User: The target is the archaeal large ribosomal subunit protein uL13: MTVIDGTDLVLGRMSSHIAKRLLNGEKIDLVNAERVVIIGREESATQKFRKRIELAQKGNPEKGPKYPRMPDKIVKLSIRGMLPFKKSRGRKAFENLKTHIGVPKELEKENMETVEEAKKDLERQYIRMAKLSRQLGARWH

The starting design is a 63-residue minibinder: MDEDERNIKNFARFMSYVSENEEYFPKFIEMLIYIFEDERSGDDDGYEKRFQKLIEKFLKKVE

Here is the predicted structure of the unmutated complex.
Amino acid sequence: MTVIDGTDLVLGRMSSHIAKRLLNGEKIDLVNAERVVIIGREESATQKFRKRIELAQKGNPEKGPKYPRMPDKIVKLSIRGMLPFKKSRGRKAFENLKTHIGVPKELEKENMETVEEAKKDLERQYIRMAKLSRQLGARWH
Amino acid sequence: MDEDERNIKNFARFMSYVSENEEYFPKFIEMLIYIFEDERSGDDDGYEKRFQKLIEKFLKKVE
Repeated sequence: MTVIDGTDLVLGRMSSHIAKRLLNGEKIDLVNAERVVIIGREESATQKFRKRIELAQKGNPEKGPKYPRMPDKIVKLSIRGMLPFKKSRGRKAFENLKTHIGVPKELEKENMETVEEAKKDLERQYIRMAKLSRQLGARWH
Repeated sequence: MDEDERNIKNFARFMSYVSENEEYFPKFIEMLIYIFEDERSGDDDGYEKRFQKLIEKFLKKVE
């Protein structure tokens, strides 16, 4: 079992890395999913996000499409799309993935890896999954 | 290359764009909606086919 710290990992890069390891038979726990990032200015991303959701709801929030709100779910589904999920191999690989908000107590003593090739560049602005998720209406703890 | 392998590669390339550039953030949200509906519905081939067309159209536009 491998524990990967999602902190400061760019969602797409991290997801591709994890999907490859899952297909090789690794069992992976991703922790700190709420600290995974998307590259962009927070203000612009937030505004564009709200506009897209409002258009999808057509002014009626109860009639709009459903979407994932929790950071660990968003990350998990992003990885799922990179697996051949309709085939047994992909389904089994996906079952080997667990994603977490924060670090569960049972994993606090484990050695945690990072993914250097997925780390955000220091100079680029970013938004954390935590911020995005809370704007989607997510609550956790 | 079979269709599943192509779709997975296209999705990975799509995710690279939408997670790296705020210009494409609205497409990231659209992706979340489609992936969630595909997981929830299970058997609705309509969502998957529309999603793959959305990805292909996007990639042709930006590449």

How does it sit?

Advisor: Every structure and outcome here is computed, not measured. Binder helix 1 lies against target L11, G12 and M82. Helix 2 runs from target R41 past F49 to P68 and L77, while helix 3 reaches target K86.

User: The first step is F11Y+L32Y. Binder F11 touches target S78, G81 and M82, and binder L32 touches target P68 and I74. What is the expected outcome?

Advisor: Binding is likely much impaired. Each tyrosine hydrogen-bonds to the target backbone, at S78 and P68 respectively, but salt bridges to target R124 and K73 disappear. Fitting both may shift the binder, though neither can be singled out.

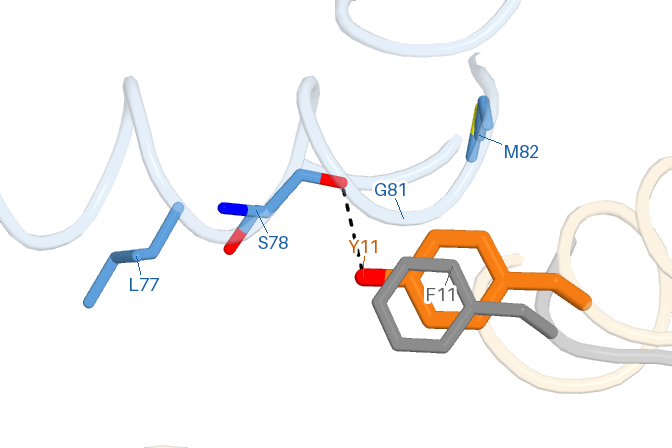
F11Y, with the old side chain gray, the new one orange, and target S78, G81 and M82 blue. Each close-up shows one of several predicted models, with close polar atoms joined by dashes; the discussion ignores those that don't recur across predictions.

User: Binder E39 forms a salt bridge with target K73. Would E39D tighten or loosen the grip?

Advisor: Neither, likely, so E39 stays. Aspartate keeps that bridge, adds one to target R80 and touches L77, without evident benefit.

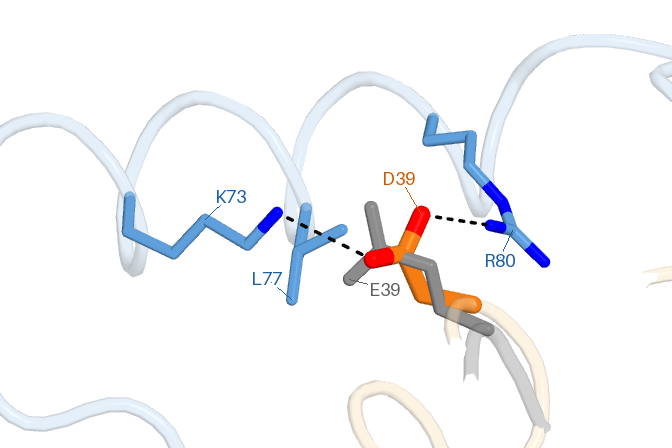
E39D near target K73, L77 and R80.

User: Binder D4 lies against target K87 and pairs with its charge. Is D4N likely to strengthen binding?

Advisor: No, it probably weakens it greatly. The binder cannot be placed reliably. Asparagine is similar in size but neutral, which suggests the charge matters.

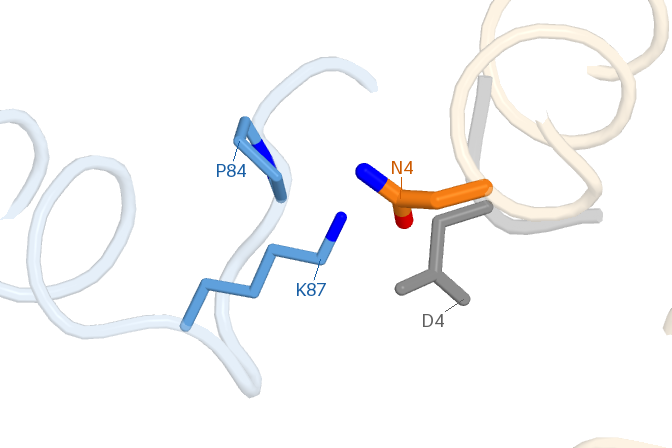
D4N overlaid on the earlier pose, near target P84 and K87.

User: Binder P26, in helix 2, rests on target K48. Is P26Q a gain-of-affinity mutation?

Advisor: No, predicted affinity falls sharply, with no dependable pose. Proline's compact ring may fit this spot or help shape the start of the helix.

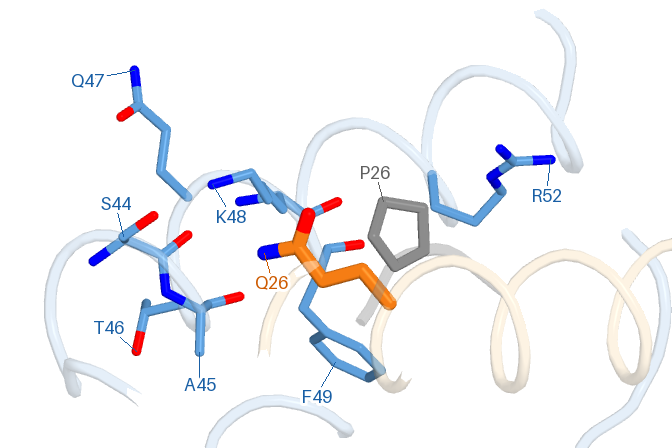
P26Q overlaid on the earlier pose, near target A45, K48 and R52.

User: Binder I8 touches target M82, L83 and P84, and binder F25 touches target A45, F49 and L132. Up, down or flat for I8A+F25W?

Advisor: Predicted binding goes up, making this the running best. Alanine loses target P84, while tryptophan spreads across target I38, I39, G40, S44, A45, K48, F49 and I127. The larger ring plausibly fills this pocket better, though its effect is not isolated.

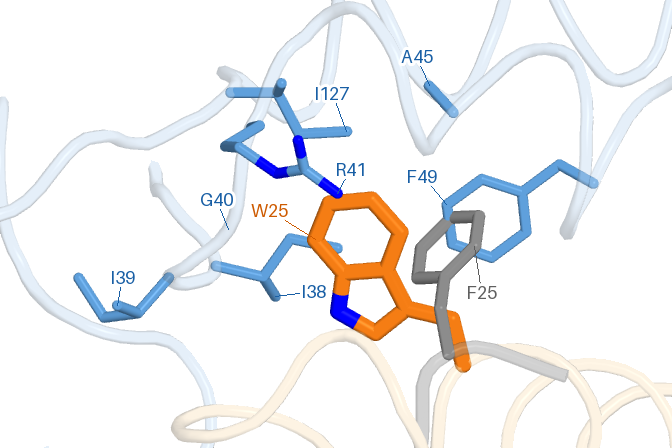
F25W among target I38, A45, F49 and I127.

User: Binder S19 hydrogen-bonds to the backbone of target G12 and pairs backbone to backbone with target I39. How does S19F alter the interaction?

Advisor: The predicted interaction is greatly diminished, and placement becomes uncertain. Phenylalanine lacks the hydroxyl and probably crowds this close approach.

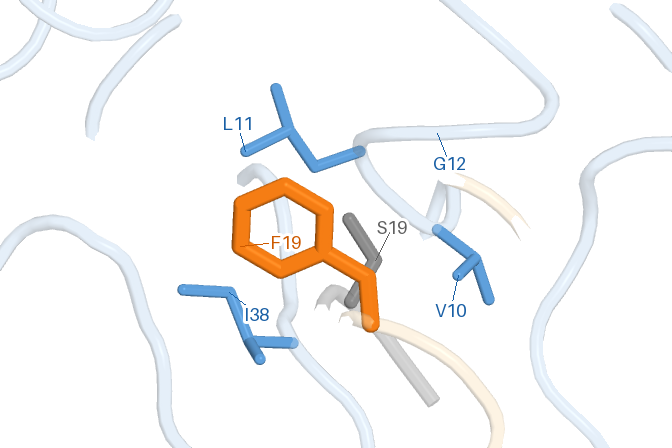
S19F near target L11, G12 and I38.

User: Binder A8 touches target M82 and L83. How should A8F compare with the running best?

Advisor: Binding is likely improved, and A8F is carried forward. The ring keeps target M82 and reaches S16, A19 and K20, probably burying more surface. Binder D4 also regains its bridge to target K87.

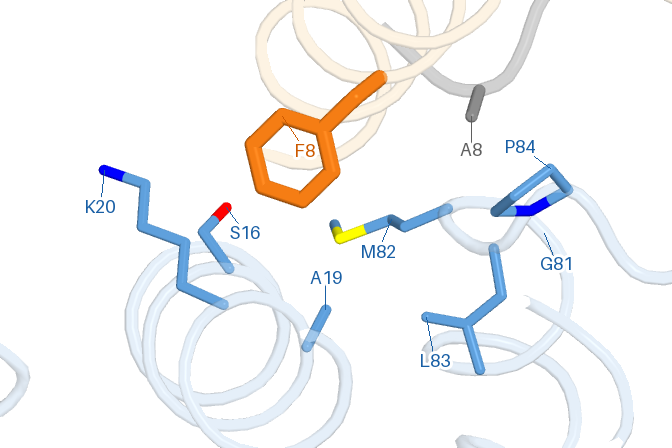
A8F near target S16, A19, K20 and M82.

User: Binder F8 covers that patch, while binder A12 just grazes target S16 and M82. Would F8A+A12R tighten or loosen the grip?

Advisor: Neither, likely, so the running best stands. Alanine retreats to target M82 and L83, and arginine lies along S16 and M82, perhaps compensating for the missing ring.

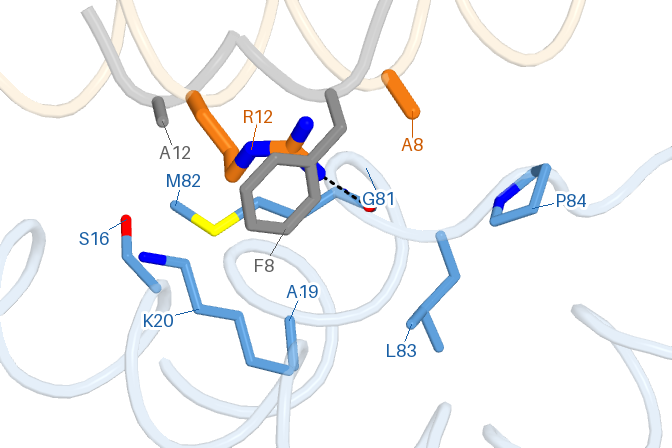
F8A+A12R near target S16, K20 and M82.

User: Binder F36 contacts target K66, Y67, P68, K73 and L77. Is F36A likely to strengthen binding?

Advisor: No, it is probably neutral, and F36 stays. Alanine only brushes the patch, while binder R40 gains a hydrogen bond to the backbone of target K66. The ring may contribute less than its contacts suggest.

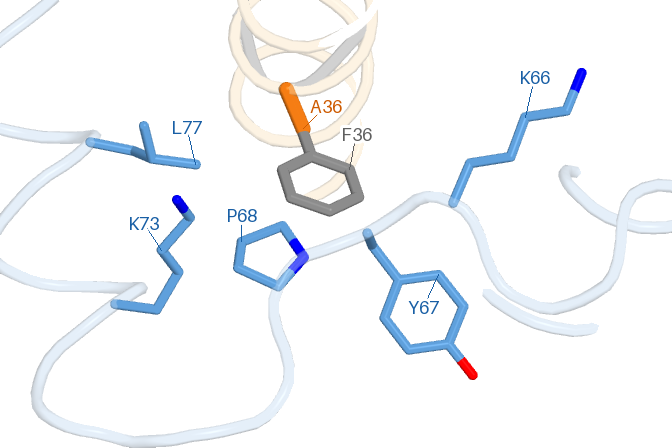
F36A near target K66, P68 and L77.

User: Binder F8 lies by target A19 and K20, binder S19 bonds to target G12 and I39, and binder R40 touches target K66. Does F8V+S19T+R40K gain affinity?

Advisor: No, it reduces predicted affinity. Valine sits on target M82, L83 and P84, threonine preserves serine's hydrogen bonds, and lysine finds no lasting partner. Losing the ring's reach may hurt, but any of the three could contribute.

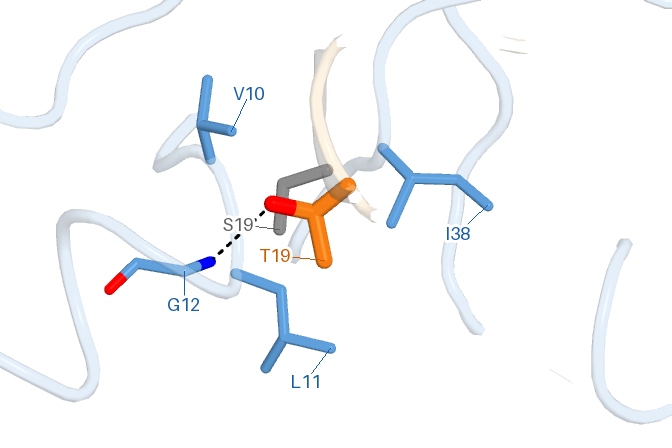
S19T near target L11, G12 and I38.

User: Binder F36 sits around target P68, and binder E37 skims target P65 and K66. Up, down or flat for F36Y+E37L?

Advisor: Flat, as predicted binding goes, so neither is kept. Tyrosine retains most of the ring's contacts and leucine makes no stable ones, which may explain the indifference.

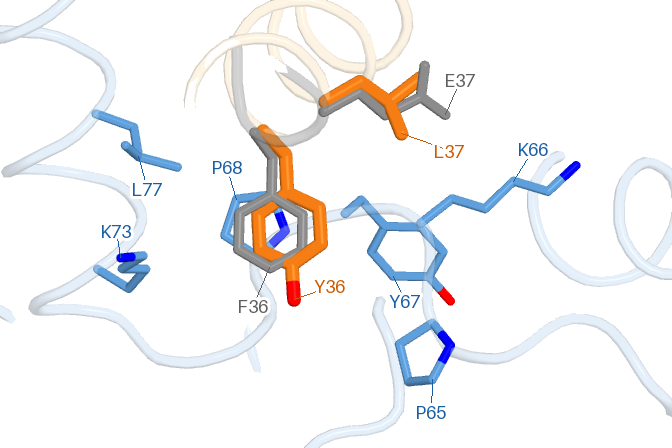
F36Y+E37L near target P65, K66, Y67 and P68.

User: Binder E23 lightly contacts target K48. How does E23L alter the interaction?

Advisor: It leaves the modelled interaction about the same and is not kept. Leucine is just as peripheral, so its chemistry probably matters little.

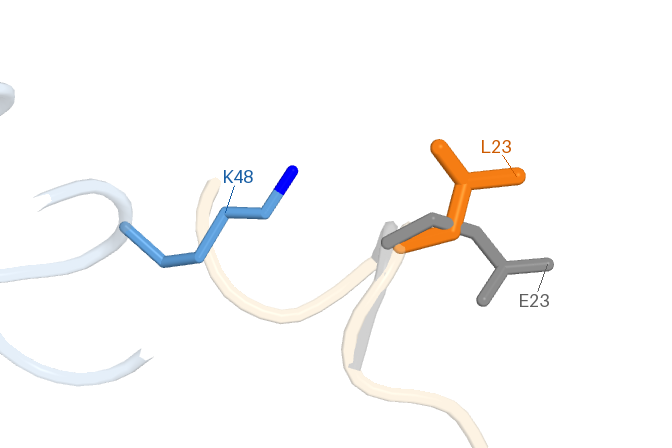
E23L beside target K48.

User: Binder F8 contacts target S16, A19, K20 and M82, and binder P26 meets target K48. What is expected of F8D+P26Q?

Advisor: Binding is likely severely impaired, with no trustworthy pose. P26Q was already damaging alone, so any added cost of putting a charge on the largely nonpolar patch is unknown.

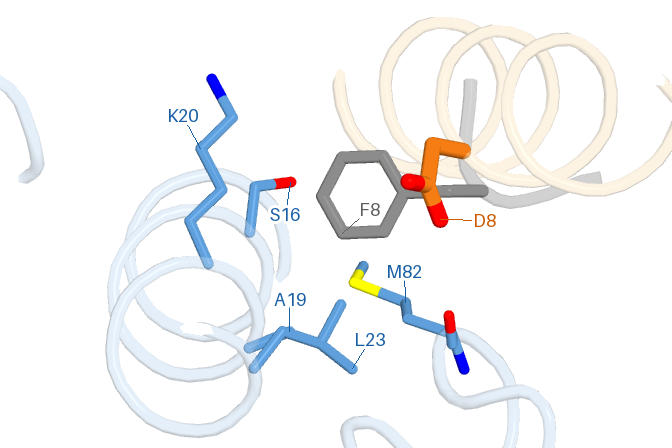
F8D overlaid on the earlier pose, near target A19, K20 and M82.

User: Binder N21, in a loop, grazes target I39, and binder P26 leans on target K48. Would N21R+P26L tighten or loosen the grip?

Advisor: It is predicted to loosen it greatly, leaving the contacts uncertain. This again points to the proline, although arginine may share the blame.

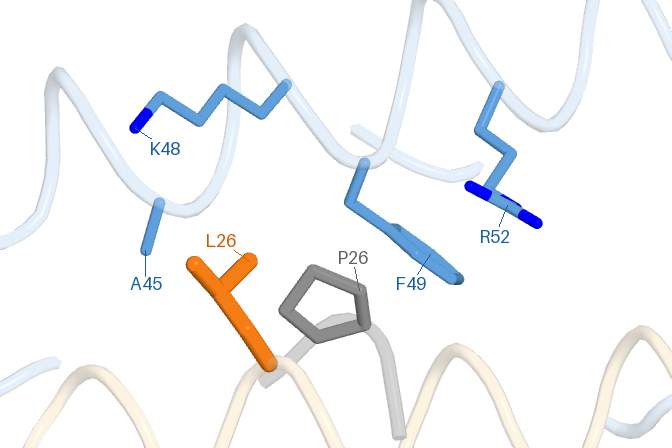
P26L near target A45, K48, F49 and R52.

User: Binder M15 touches target L11, G12 and M82, and binder F36 covers the patch around target P68. Is M15L+F36A likely to strengthen binding?

Advisor: No, it probably weakens it. Leucine loses target L11, and alanine scarcely reaches its patch. Since F36A alone was neutral, M15L or the combination seems responsible.

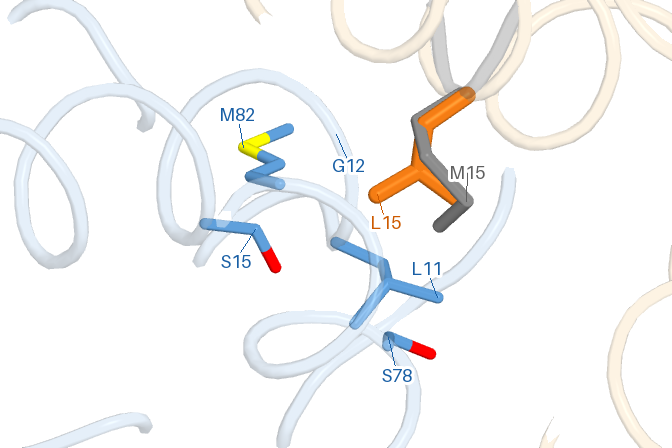
M15L near target L11, G12 and M82.

User: Binder F11 touches target G81 and M82, binder M15 touches target L11, G12 and M82, and binder I29 touches target F49, R52 and L136. Does F11Y+M15L+I29L gain affinity?

Advisor: Yes, predicted affinity improves, and this becomes the running best. Tyrosine hydrogen-bonds to the backbone of target S78, binder L15 trades target L11 for S78, and binder L29 meets target F49 and I53. F11Y and M15L each appeared in a losing step, so they may depend on their neighbours, and no single mutation can take the credit.

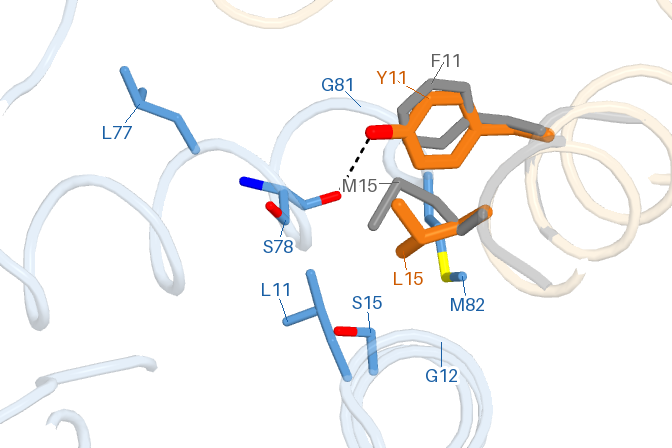
M15L and F11Y near target G12, S78, G81 and M82.

User: Binder E39 still pairs with target K73. Up, down or flat for E39D in this design?

Advisor: Predicted binding is flat again, and E39 stays. Aspartate adds target R80 and L77 as before, but either acid seems to serve.

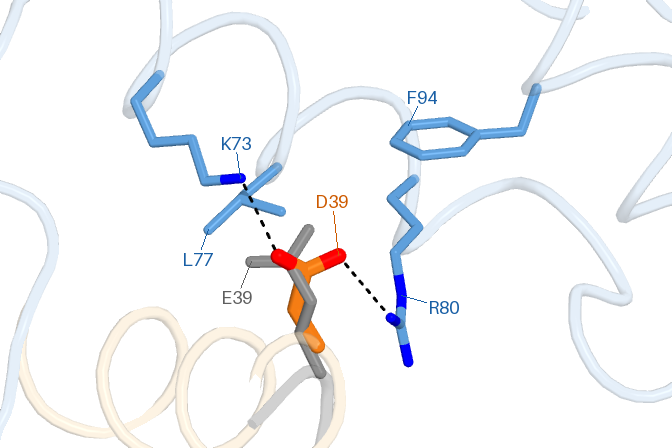
E39D near target K73, L77, R80 and F94.

User: Binder S19 bonds to target G12 and I39, binder L29 touches target F49 and I53, and binder F36 lies around target P68. How does S19F+L29N+F36L alter the interaction?

Advisor: The computed interaction is greatly diminished, with no reliable placement. S19F could suffice, given its earlier result, and a polar asparagine probably suits target F49 and I53 poorly.

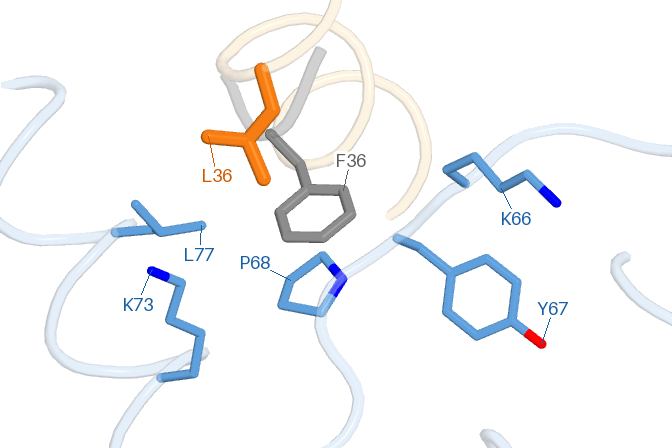
F36L overlaid on the earlier pose, near target Y67, P68 and L77.

User: Which design is best overall?

Advisor: The one carrying I8F+F11Y+M15L+F25W+I29L, predicted to bind far better than the start, with a confidently modelled interface: MDEDERNFKNYARFLSYVSENEEYWPKFLEMLIYIFEDERSGDDDGYEKRFQKLIEKFLKKVE

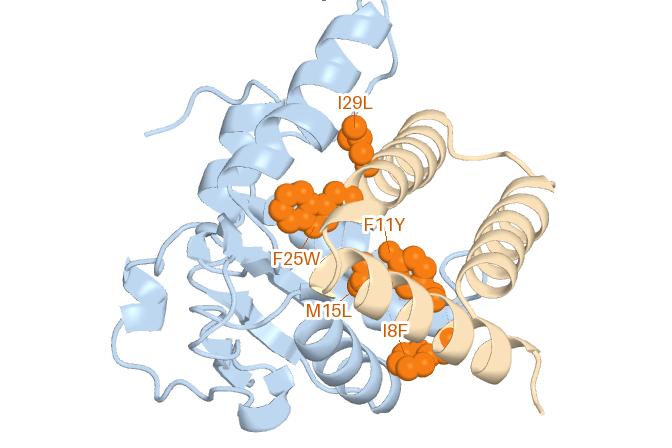
The final complex, with the target pale blue, the binder pale orange and the changed side chains as orange spheres.

User: What does this target want from a binder?

Advisor: The predictions favor large aromatics at binder positions 8 and 25: phenylalanine against target A19, K20 and M82, and tryptophan between target I38 and F49, though the latter arrived with another mutation. They favor binder Y11, L15 and L29 as a set, supplying a hydrogen bond to target S78 and nonpolar packing on M82 and F49.

They also favor keeping an acid at binder position 4 for target K87, a small serine at 19 against target G12, and proline at 26. Neutralizing D4, putting a bulky ring at 19 and replacing P26 are the changes to avoid. Binder positions 23, 36, 37 and 39 tolerate the replacements described when the rest is unchanged, and extra contacts alone do not ensure better predicted binding.